# Mutating an antibody Fv against a bacterial Aha1 family protein

The target, an Activator of Hsp90 ATPase 1 family protein: MKKSVITATLKTDIKKVWEVVTNNNEYEWRSDLSKIDVSADGNSFMEYTKDNFTTEFNITLKKPYERYEFDMTNKNMKGHWIGVFTPVNNGTKIEFTEEVSVNNPLMNLFAGLYIKKQQLVYIADLRKKLDEI

The starting Fv: VH: EVQLVESGGGLVQPGGSLRLSCAASGFTVSSYTMHWVRQAPGKGLEWVGALYRNGSADYNSNLKSRFTISRDTSKNTVYLQMNSLRAEDTAVYYCAREIPKLGLHILPYWGQGTLVTVSS VL: DIQMTQSPSSLSASVGDRVTITCRASESIDVFLSWYQQKPGKAPKLLIYNAKSLYSGVPSRFSGSGSGTDFTLTISSLQPEDFATYYCKQDLSRRHTFGQGTKVEIK

Predicted structure:
């Protein structure tokens, strides 16, 4: 089990931050993805990367403007994601936690760096989408 | 054995167009992210763009409107189409292949480069 | 785009010297930085990735360190074949950027 936590303080209002993070139908701001397929009931989605990897996500908690959680599974790993949103002066504080178990022991050596990289790319993309950088 | 061989460079007038080729052997080009990197004489390396496994591309923001990266999988070849060429596009153009692991965007495999000279 | 600034632009050194080259990113790139060596007329050669990991076949006299914005490439005992230009590249953003290069010359 590998755990990675990233925090950031955004200058954007919490409602806008929440809407961008949780709207799986608008994903062009994600530099690593080619597509997201959202289920008919909105409770799950499939992410496709530009490298043709697919990951299935199942939403487990959605508490508007506070907390967003989902499980994730692909052929190489399974995991859980937790997003915490807190209003702060002139913006929003976010704390995203990712917990991952990899199936292949060799991939364990790289899983921590991979998760951290994905989190950093996500935050950079989010800041760009919000016009903060 | 991984090999990349660039071709198609030469002398071209300003405003002209040129298509560079990167012939690959030892792997299938559609299975890897492929990059173009250029180097003007006496200058440093400049990333031009990349073509991802799914066929989409990203470009250096200063070059996006004039340059296009594509591939032909039947010929196992990646292309760089350059339009509206300017003197500052004079450079050696390299193609490079990414390692296909864990979103690791490093470039261990390079071709020998092909020289493009934009001059009247 | 993330700007990469190398220091020094050039240096002169003798065989056996310890050489240190620095690279600074305009914003944090964590450990996602690679180092390349280029000799005149040749394509670049990958030396180090993820700030400190030595690529296969690269001599152990090369080492890397750093995280965040500040990174260092060290050659512990310079050899004749190490006279070259060295580039860092940030690997966090898909819009890759190189440093301007550091030329290591024979003294």
């Amino acid at each position: 089990m590998k755990k990675s936590v990233i925090t950031a303080t955004l200058k954007t209002d919490i409602k806008k931050v929440w809407e961008v993070v949780t709207n799986n139908n608008e994903y062009e701001w994600r530099s690593d993805l080619s597509k997201i397929d959202v289920s008919a009931d909105g409770n799950s989605f499939m992410e496709y990367t530009k490298d043709n990897f697919t990951t299935e996500f199942n939403i487990t908690l959605k508490k508007p403007y506070e907390r967003y959680e989902f499980d994730m599974t692909n052929k190489n790993m399974k995991g859980h994601w937790i997003g915490v949103f807190t209003p702060v002066n002139n913006g929003t504080k976010i704390e995203f936690t990712e917990e991952v178990s990899v199936n292949n022991p060799l991939m364990n050596l790289f899983a921590g760096l991979y998760i951290k990289k994905q989190q950093l790319v996500y935050i950079a993309d989010l800041r760009k989408k919000l016009d903060e950088i | 054995e991984v090999q990349l061989v660039e071709s198609g460079g030469g002398l071209v007038q300003p405003g002209g167009s040129l298509r560079l080729s990167c012939a690959a052997s030892g792997f299938t080009v559609s299975s890897y992210t492929m990059h173009w990197v250029r180097q003007a004489p006496g200058k440093g390396l400049e990333w031009v763009g990349a073509l991802y496994r799914n066929g989409s591309a990203d470009y250096n923001s200063n070059l996006k409107s004039r340059f296009t990266i594509s591939r032909d999988t039947s010929k196992n070849t990646v292309y760089l189409q350059m339009n509206s060429l300017r003197a500052e596009d004079t450079a050696v153009y390299y193609c490079a292949r990414e390692i296909p692991k864990l979103g690791l965007h490093i470039l261990p495999y390079w071709g020998q480069g092909t020289l493009v000279t934009v001059s009247s | 785009d993330i700007q990469m600034t190398q220091s020094p632009s050039s240096l002169s050194a003798s065989v056996g010297d310890r050489v240190t080259i620095t690279c600074r990113a305009s914003e944090s790139i964590d450990v996602f930085l690679s180092w390349y060596q280029q000799k005149p007329g040749k394509a670049p050669k990958l030396l180090i990735y993820n700030a400190k990991s030595l690529y296969s076949g690269v001599p152990s006299r090369f080492s890397g360190s750093g995280s965040g914005t500040d990174f260092t490439l060290t050659i512990s005992s310079l050899q004749p074949e190490d006279f070259a230009t060295y580039y860092c590249k940030q690997d966090l953003s898909r819009r890759h950027t190189f440093g301007q290069g550091t030329k290591v010359e024979i003294k």

The site combines a helical face (M107, F110, L113, Y114, K116, K117, L120, V121) with a strand and loop patch around K50, D51 and F53. Binder residues always carry VH or VL and are numbered sequentially along each chain; the others are the target's. All structures and binding outcomes here are computed, with nothing measured in the lab.

## Design 1: VH 102, VL 92 and VL 94

With L to I at VH position 102, L to E at VL position 92 and R to N at VL position 94, the starting Fv becomes a far weaker predicted binder. Originally, VH L102 (CDR-H3) rests against M107 and Y114, while in CDR-L3, VL L92 covers L120 and V121 and VL R94 pairs with D51. The mutant has no reliable pose. Putting charge on a hydrophobic patch and removing a salt bridge could both hurt.

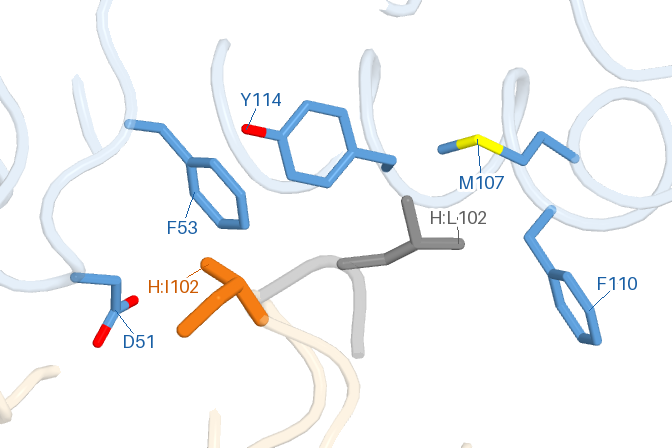
VH L to I at position 102 near M107 and Y114, overlaid on the earlier pose, with the old side chain gray, the new one orange and target residues blue. Throughout, dashed lines are the polar contacts of just the one model drawn; only those that persist from model to model count as bonds in the text.

## Design 2: VH 52, VL 32 and VL 92

Next come Y to L at VH position 52, F to K at VL position 32 and L to Y at VL position 92: predicted binding worsens sharply. VH Y52 (CDR-H2) normally lies against K50, and VL F32 (CDR-L1) against K117 and L120, next to VL L92. The model cannot place this mutant with confidence. A lysine facing K117 may be repelled, but the three effects cannot be separated.

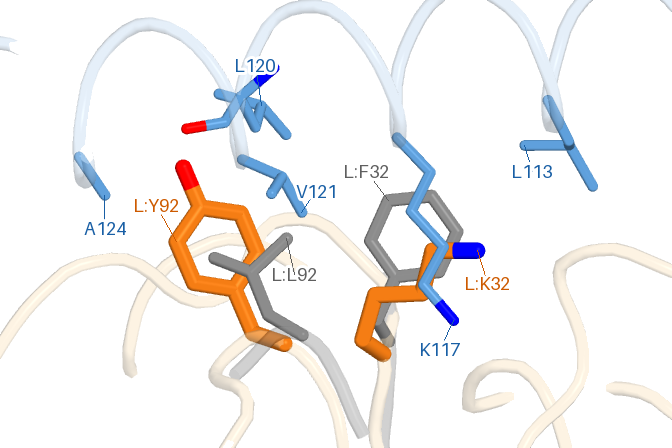
VL F to K at position 32 and L to Y at position 92, overlaid on the earlier pose near K117, L120 and V121.

## Design 3: VH 105, VL 32 and VL 91

Mutate H to Q at VH position 105, F to Y at VL position 32 and D to E at VL position 91, and modelled binding is greatly diminished. All three original residues meet K117: VH H105 (CDR-H3) grazes it, VL F32 leans on it, and VL D91 (CDR-L3) hydrogen-bonds to it through the backbone. No dependable pose emerges, so this cluster may have little room for even modest changes.

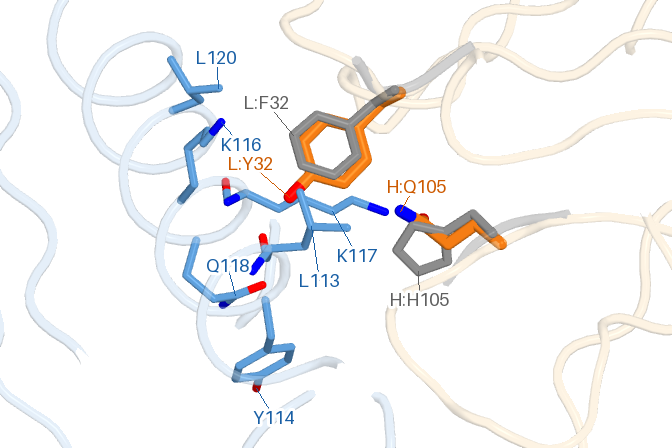
VH H to Q at position 105 and VL F to Y at position 32, overlaid on the earlier pose around K117 and L120.

## Design 4: VL 30

D to V at VL position 30 makes a much weaker predicted binder than the starting Fv. In CDR-L1, VL D30 touches K116 and L120 and forms a salt bridge with K116. The mutant's placement is uncertain. Valine gives up the charge and is probably too short to compensate through packing.

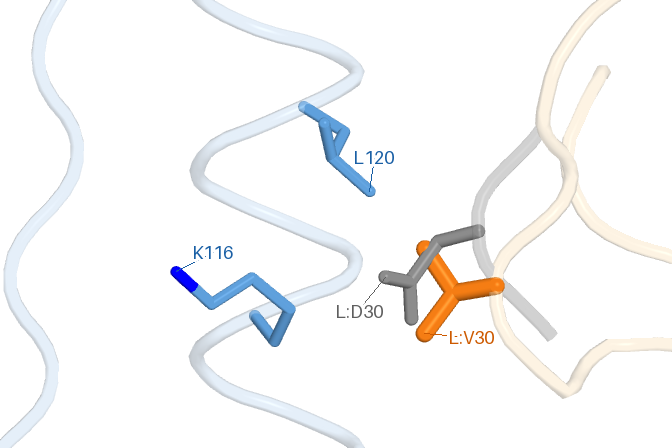
VL D to V at position 30, with K116 and L120.

## Design 5: VL 95

With R to L at VL position 95, predicted binding improves. VL R95 in CDR-L3 sits close to K128, another positive charge, whereas the leucine makes no lasting target contact. The gain therefore probably comes from relieving repulsion. This becomes the best design so far.

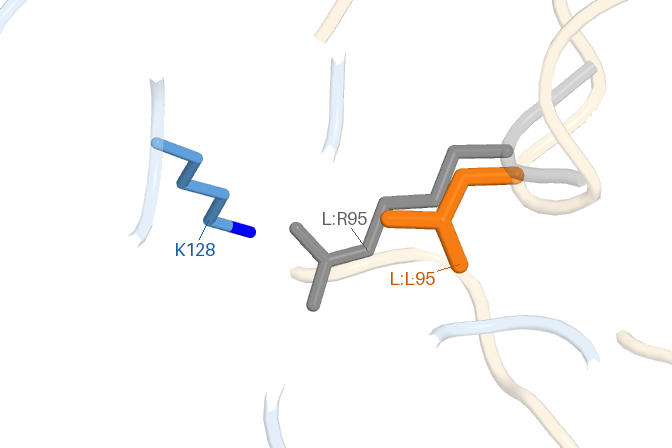
VL R to L at position 95, with K128.

## Design 6: VH 54

Mutate N to D at VH position 54, and expected binding falls steeply. VH N54 (CDR-H2) nestles against K50, and their backbones share a hydrogen bond. An acid near a lysine sounds attractive, yet the mutant finds no convincing pose. Nearby D51 may repel it, or the loop may need asparagine to hold its shape.

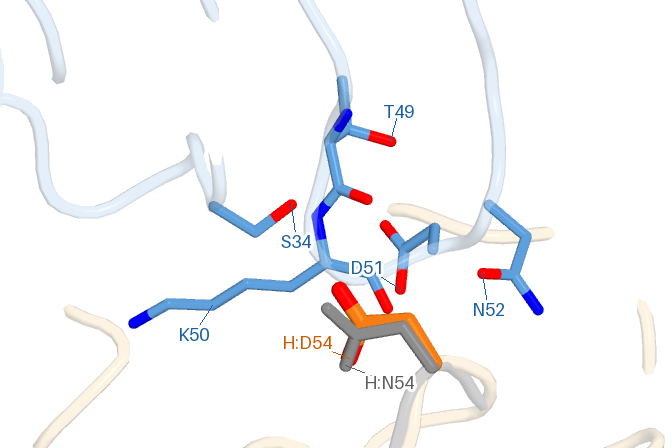
VH N to D at position 54, overlaid on the earlier pose near K50, D51 and N52.

## Design 7: VH 53

R to K at VH position 53 gives a stronger predicted binder than design 5. VH R53 (CDR-H2) lies against D51 and makes a backbone hydrogen bond to N52. Lysine keeps the positive charge and only the D51 contact, so the contacts do not explain the gain. This is now the best design so far.

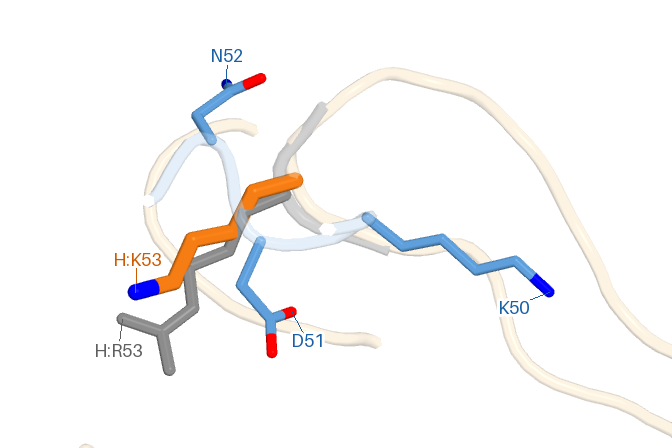
VH R to K at position 53, with K50, D51 and N52.

## Design 8: VH 54

N to D at VH position 54 returns, now beside VH K53: predicted binding worsens severely. The asparagine's packing and backbone bond with K50 again give way to an unreliable pose. Aspartate seems to suit this spot poorly with either basic neighbor.

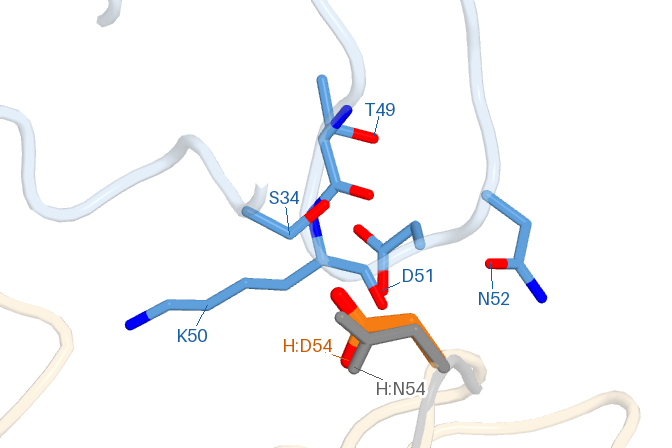
VH N to D at position 54, overlaid on the earlier pose beside K50 and D51.

## Design 9: VH 102, VH 105 and VL 30

Combine L to P at VH position 102, H to D at VH position 105 and D to Y at VL position 30, and modelled binding is enhanced over design 7. There, VH L102 touches only Y114; the proline ring reaches F53, M107 and Y114, a good hydrophobic match. VH D105 turns a glancing contact with K117 into a salt bridge.

VL Y30 loses the salt bridge to K116 but still lies against K116 and L120, perhaps supplying the surface that valine lacks. No single mutation can take the credit, and all three enter the best design so far.

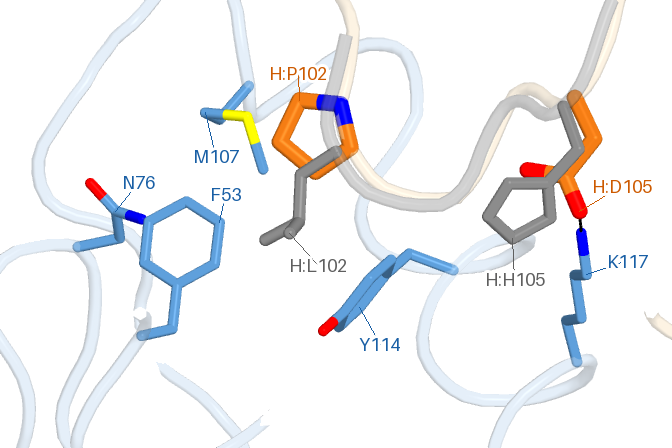
VH L to P at position 102 and H to D at position 105, with F53, M107, Y114 and K117.

## Design 10: VH 58

D to V at VH position 58 is a weaker predicted binder than design 9. VH D58 (CDR-H2) forms a salt bridge with K50, while valine has no persistent target contact. Losing that charge pair is the likely cost.

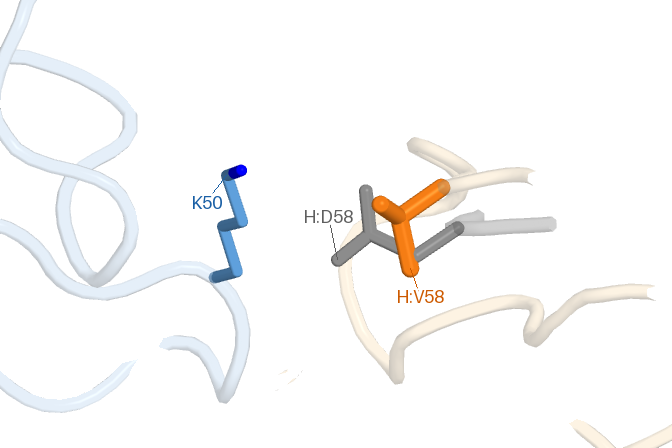
VH D to V at position 58, with K50.

## Design 11: VL 50

With N to I at VL position 50, predicted binding roughly holds. Both side chains touch L113 from CDR-L2, and the more hydrophobic one apparently adds little. The best design so far keeps its asparagine.

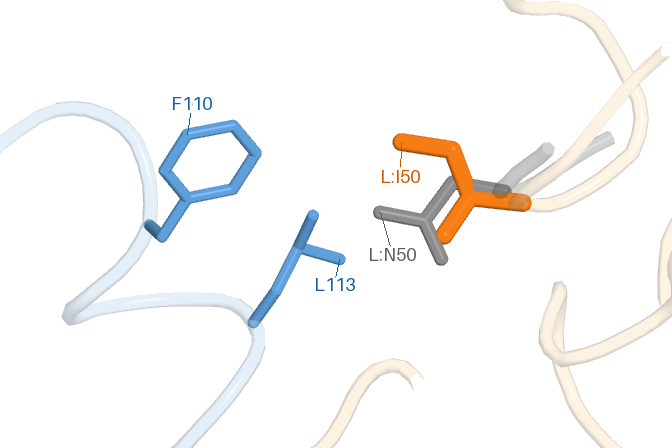
VL N to I at position 50, with F110 and L113.

## Design 12: VH 52, VL 30 and VL 92

Mutate Y to Q at VH position 52, Y to V at VL position 30 and L to F at VL position 92, and computed binding is heavily diminished. The original side chains cover K50, the K116 and L120 pair, and L120, respectively. The mutant cannot be placed reliably. Losing two aromatic surfaces while adding bulk at L120 could plausibly spoil the fit.

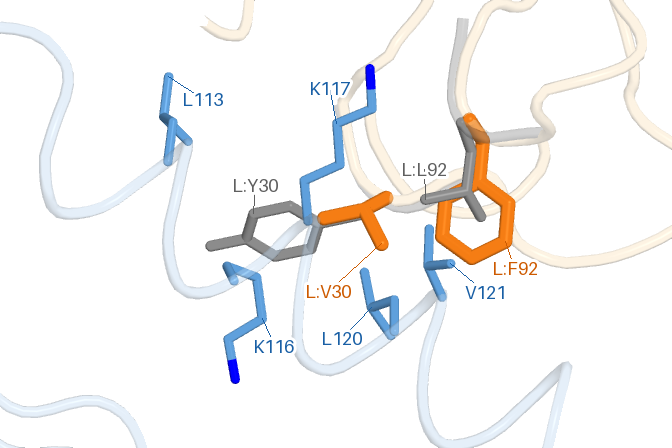
VL Y to V at position 30 and L to F at position 92, overlaid on the earlier pose near K116 and L120.

## Design 13: VH 102, VH 105 and VL 31

P to I at VH position 102, D to I at VH position 105 and V to L at VL position 31 yield a far weaker predicted binder than design 9. VH I102 keeps M107 and Y114 but loses F53, and VH I105 touches K117 without a salt bridge. VL position 31 (CDR-L1) only brushes L113 either way. VH K101 also loses contact with F110, which points toward CDR-H3 as the trouble.

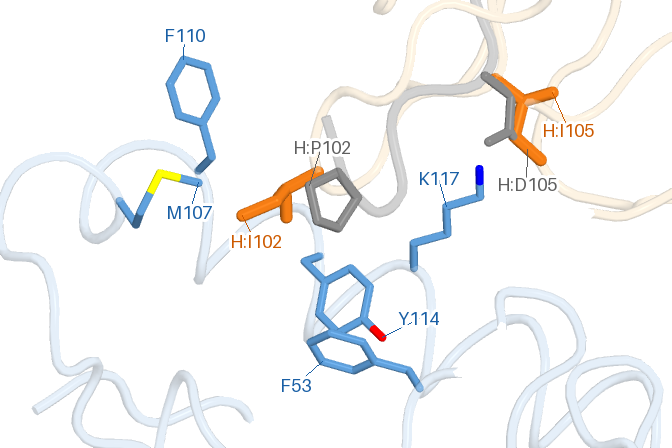
VH P to I at position 102 and D to I at position 105, with F53, M107, F110, Y114 and K117.

## Design 14: VH 52, VL 30 and VL 31

Take Y to D at VH position 52, Y to E at VL position 30 and V to Y at VL position 31: predicted binding worsens greatly. The Fv adopts a different pose, and VH D52 has no stable partner in place of K50. VL E30 leaves K116 and L120 for A8, T9 and a salt bridge with R127, while VL Y31 moves from L113 to hydrogen-bond with R127. These new contacts apparently cannot replace the original ones.

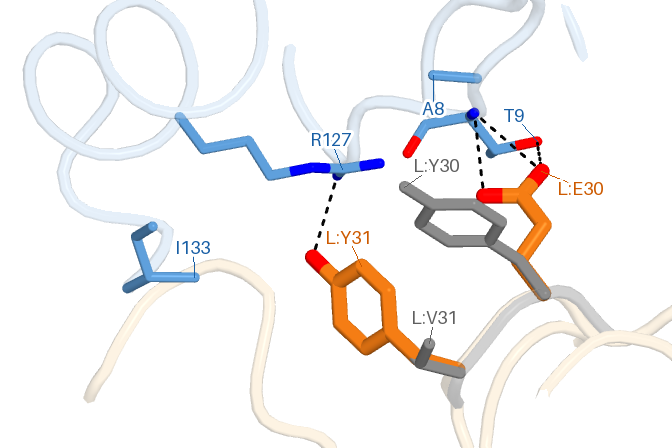
VL Y to E at position 30 and V to Y at position 31 near A8, T9 and R127, with the old binder overlaid on the new pose.

## Design 15: VH 101, VL 49 and VL 92

Mutate K to R at VH position 101, Y to R at VL position 49 and L to Y at VL position 92, and expected binding is strongly diminished. The pose shifts here too. VH position 101 (CDR-H3) trades F110 for a salt bridge with E56, and framework position VL 49 loses its faint touch on F110. VL Y92 leaves L120 for M1, K78, E99 and S101. The added positive charge may be unwelcome on the lysine-bearing helical face.

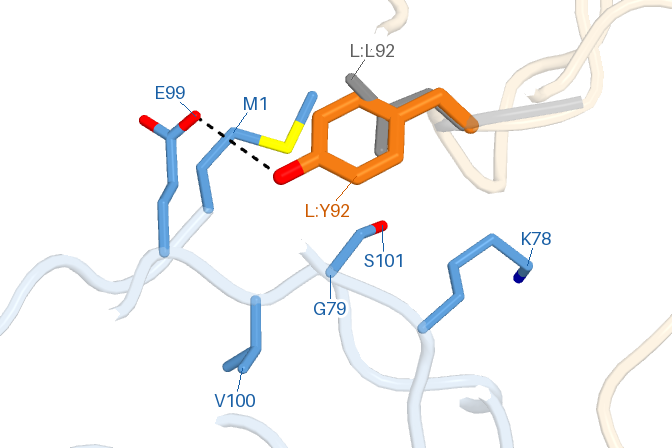
VL L to Y at position 92 near M1, K78, E99 and S101, with the old binder overlaid on the new pose.

## Design 16: VL 91

D to R at VL position 91 is a much weaker predicted binder than design 9, with no trustworthy pose. VL D91 bonds to K117 through its backbone, which arginine could in principle still do. A bulky positive side chain probably disturbs the loop or repels that lysine.

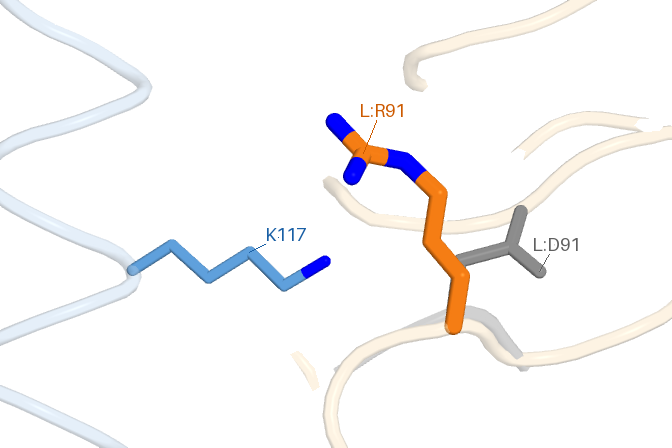
VL D to R at position 91, overlaid on the earlier pose beside K117.

## What the predictions favor

The best overall is design 9: VH: EVQLVESGGGLVQPGGSLRLSCAASGFTVSSYTMHWVRQAPGKGLEWVGALYKNGSADYNSNLKSRFTISRDTSKNTVYLQMNSLRAEDTAVYYCAREIPKPGLDILPYWGQGTLVTVSS VL: DIQMTQSPSSLSASVGDRVTITCRASESIYVFLSWYQQKPGKAPKLLIYNAKSLYSGVPSRFSGSGSGTDFTLTISSLQPEDFATYYCKQDLSRLHTFGQGTKVEIK

It carries VH K53, P102 and D105 plus VL Y30 and L95. Its interface is confidently modelled, and its predicted binding is far better than the starting Fv's.

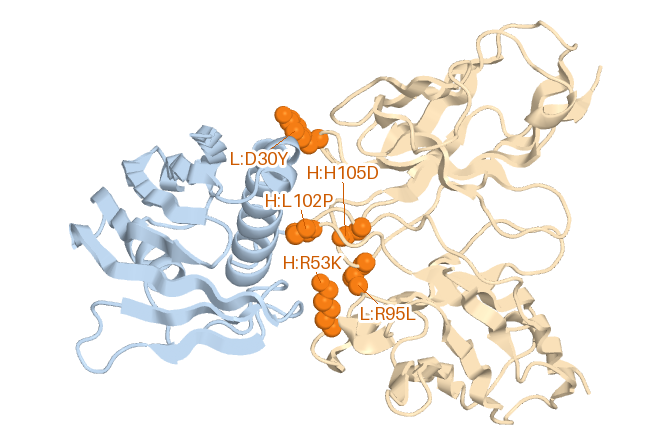
The whole final complex, with the target pale blue, the binder pale orange and side chains that differ from the start as orange spheres.

Around K50 and D51, the predictions favor an acid at VH 58, a neutral asparagine at VH 54 and lysine over arginine at VH 53. K117 is a hub, held by VH D105 and the backbones of VH G103 and VL D91.

The hydrophobic surface takes closely fitted side chains: VH P102 on F53, M107 and Y114, VH K101 on F110, VL F32 on L113, and VL Y30 and L92 on L120. Keeping VH Y52, VL F32 and VL L92 looks prudent, although they are only ever replaced alongside other mutations. VL 50 accepts asparagine or isoleucine.

The predictions argue against arginine at VL 91 or 95, near target lysines, against aspartate at VH 54, and against valine at VH 58 or VL 30.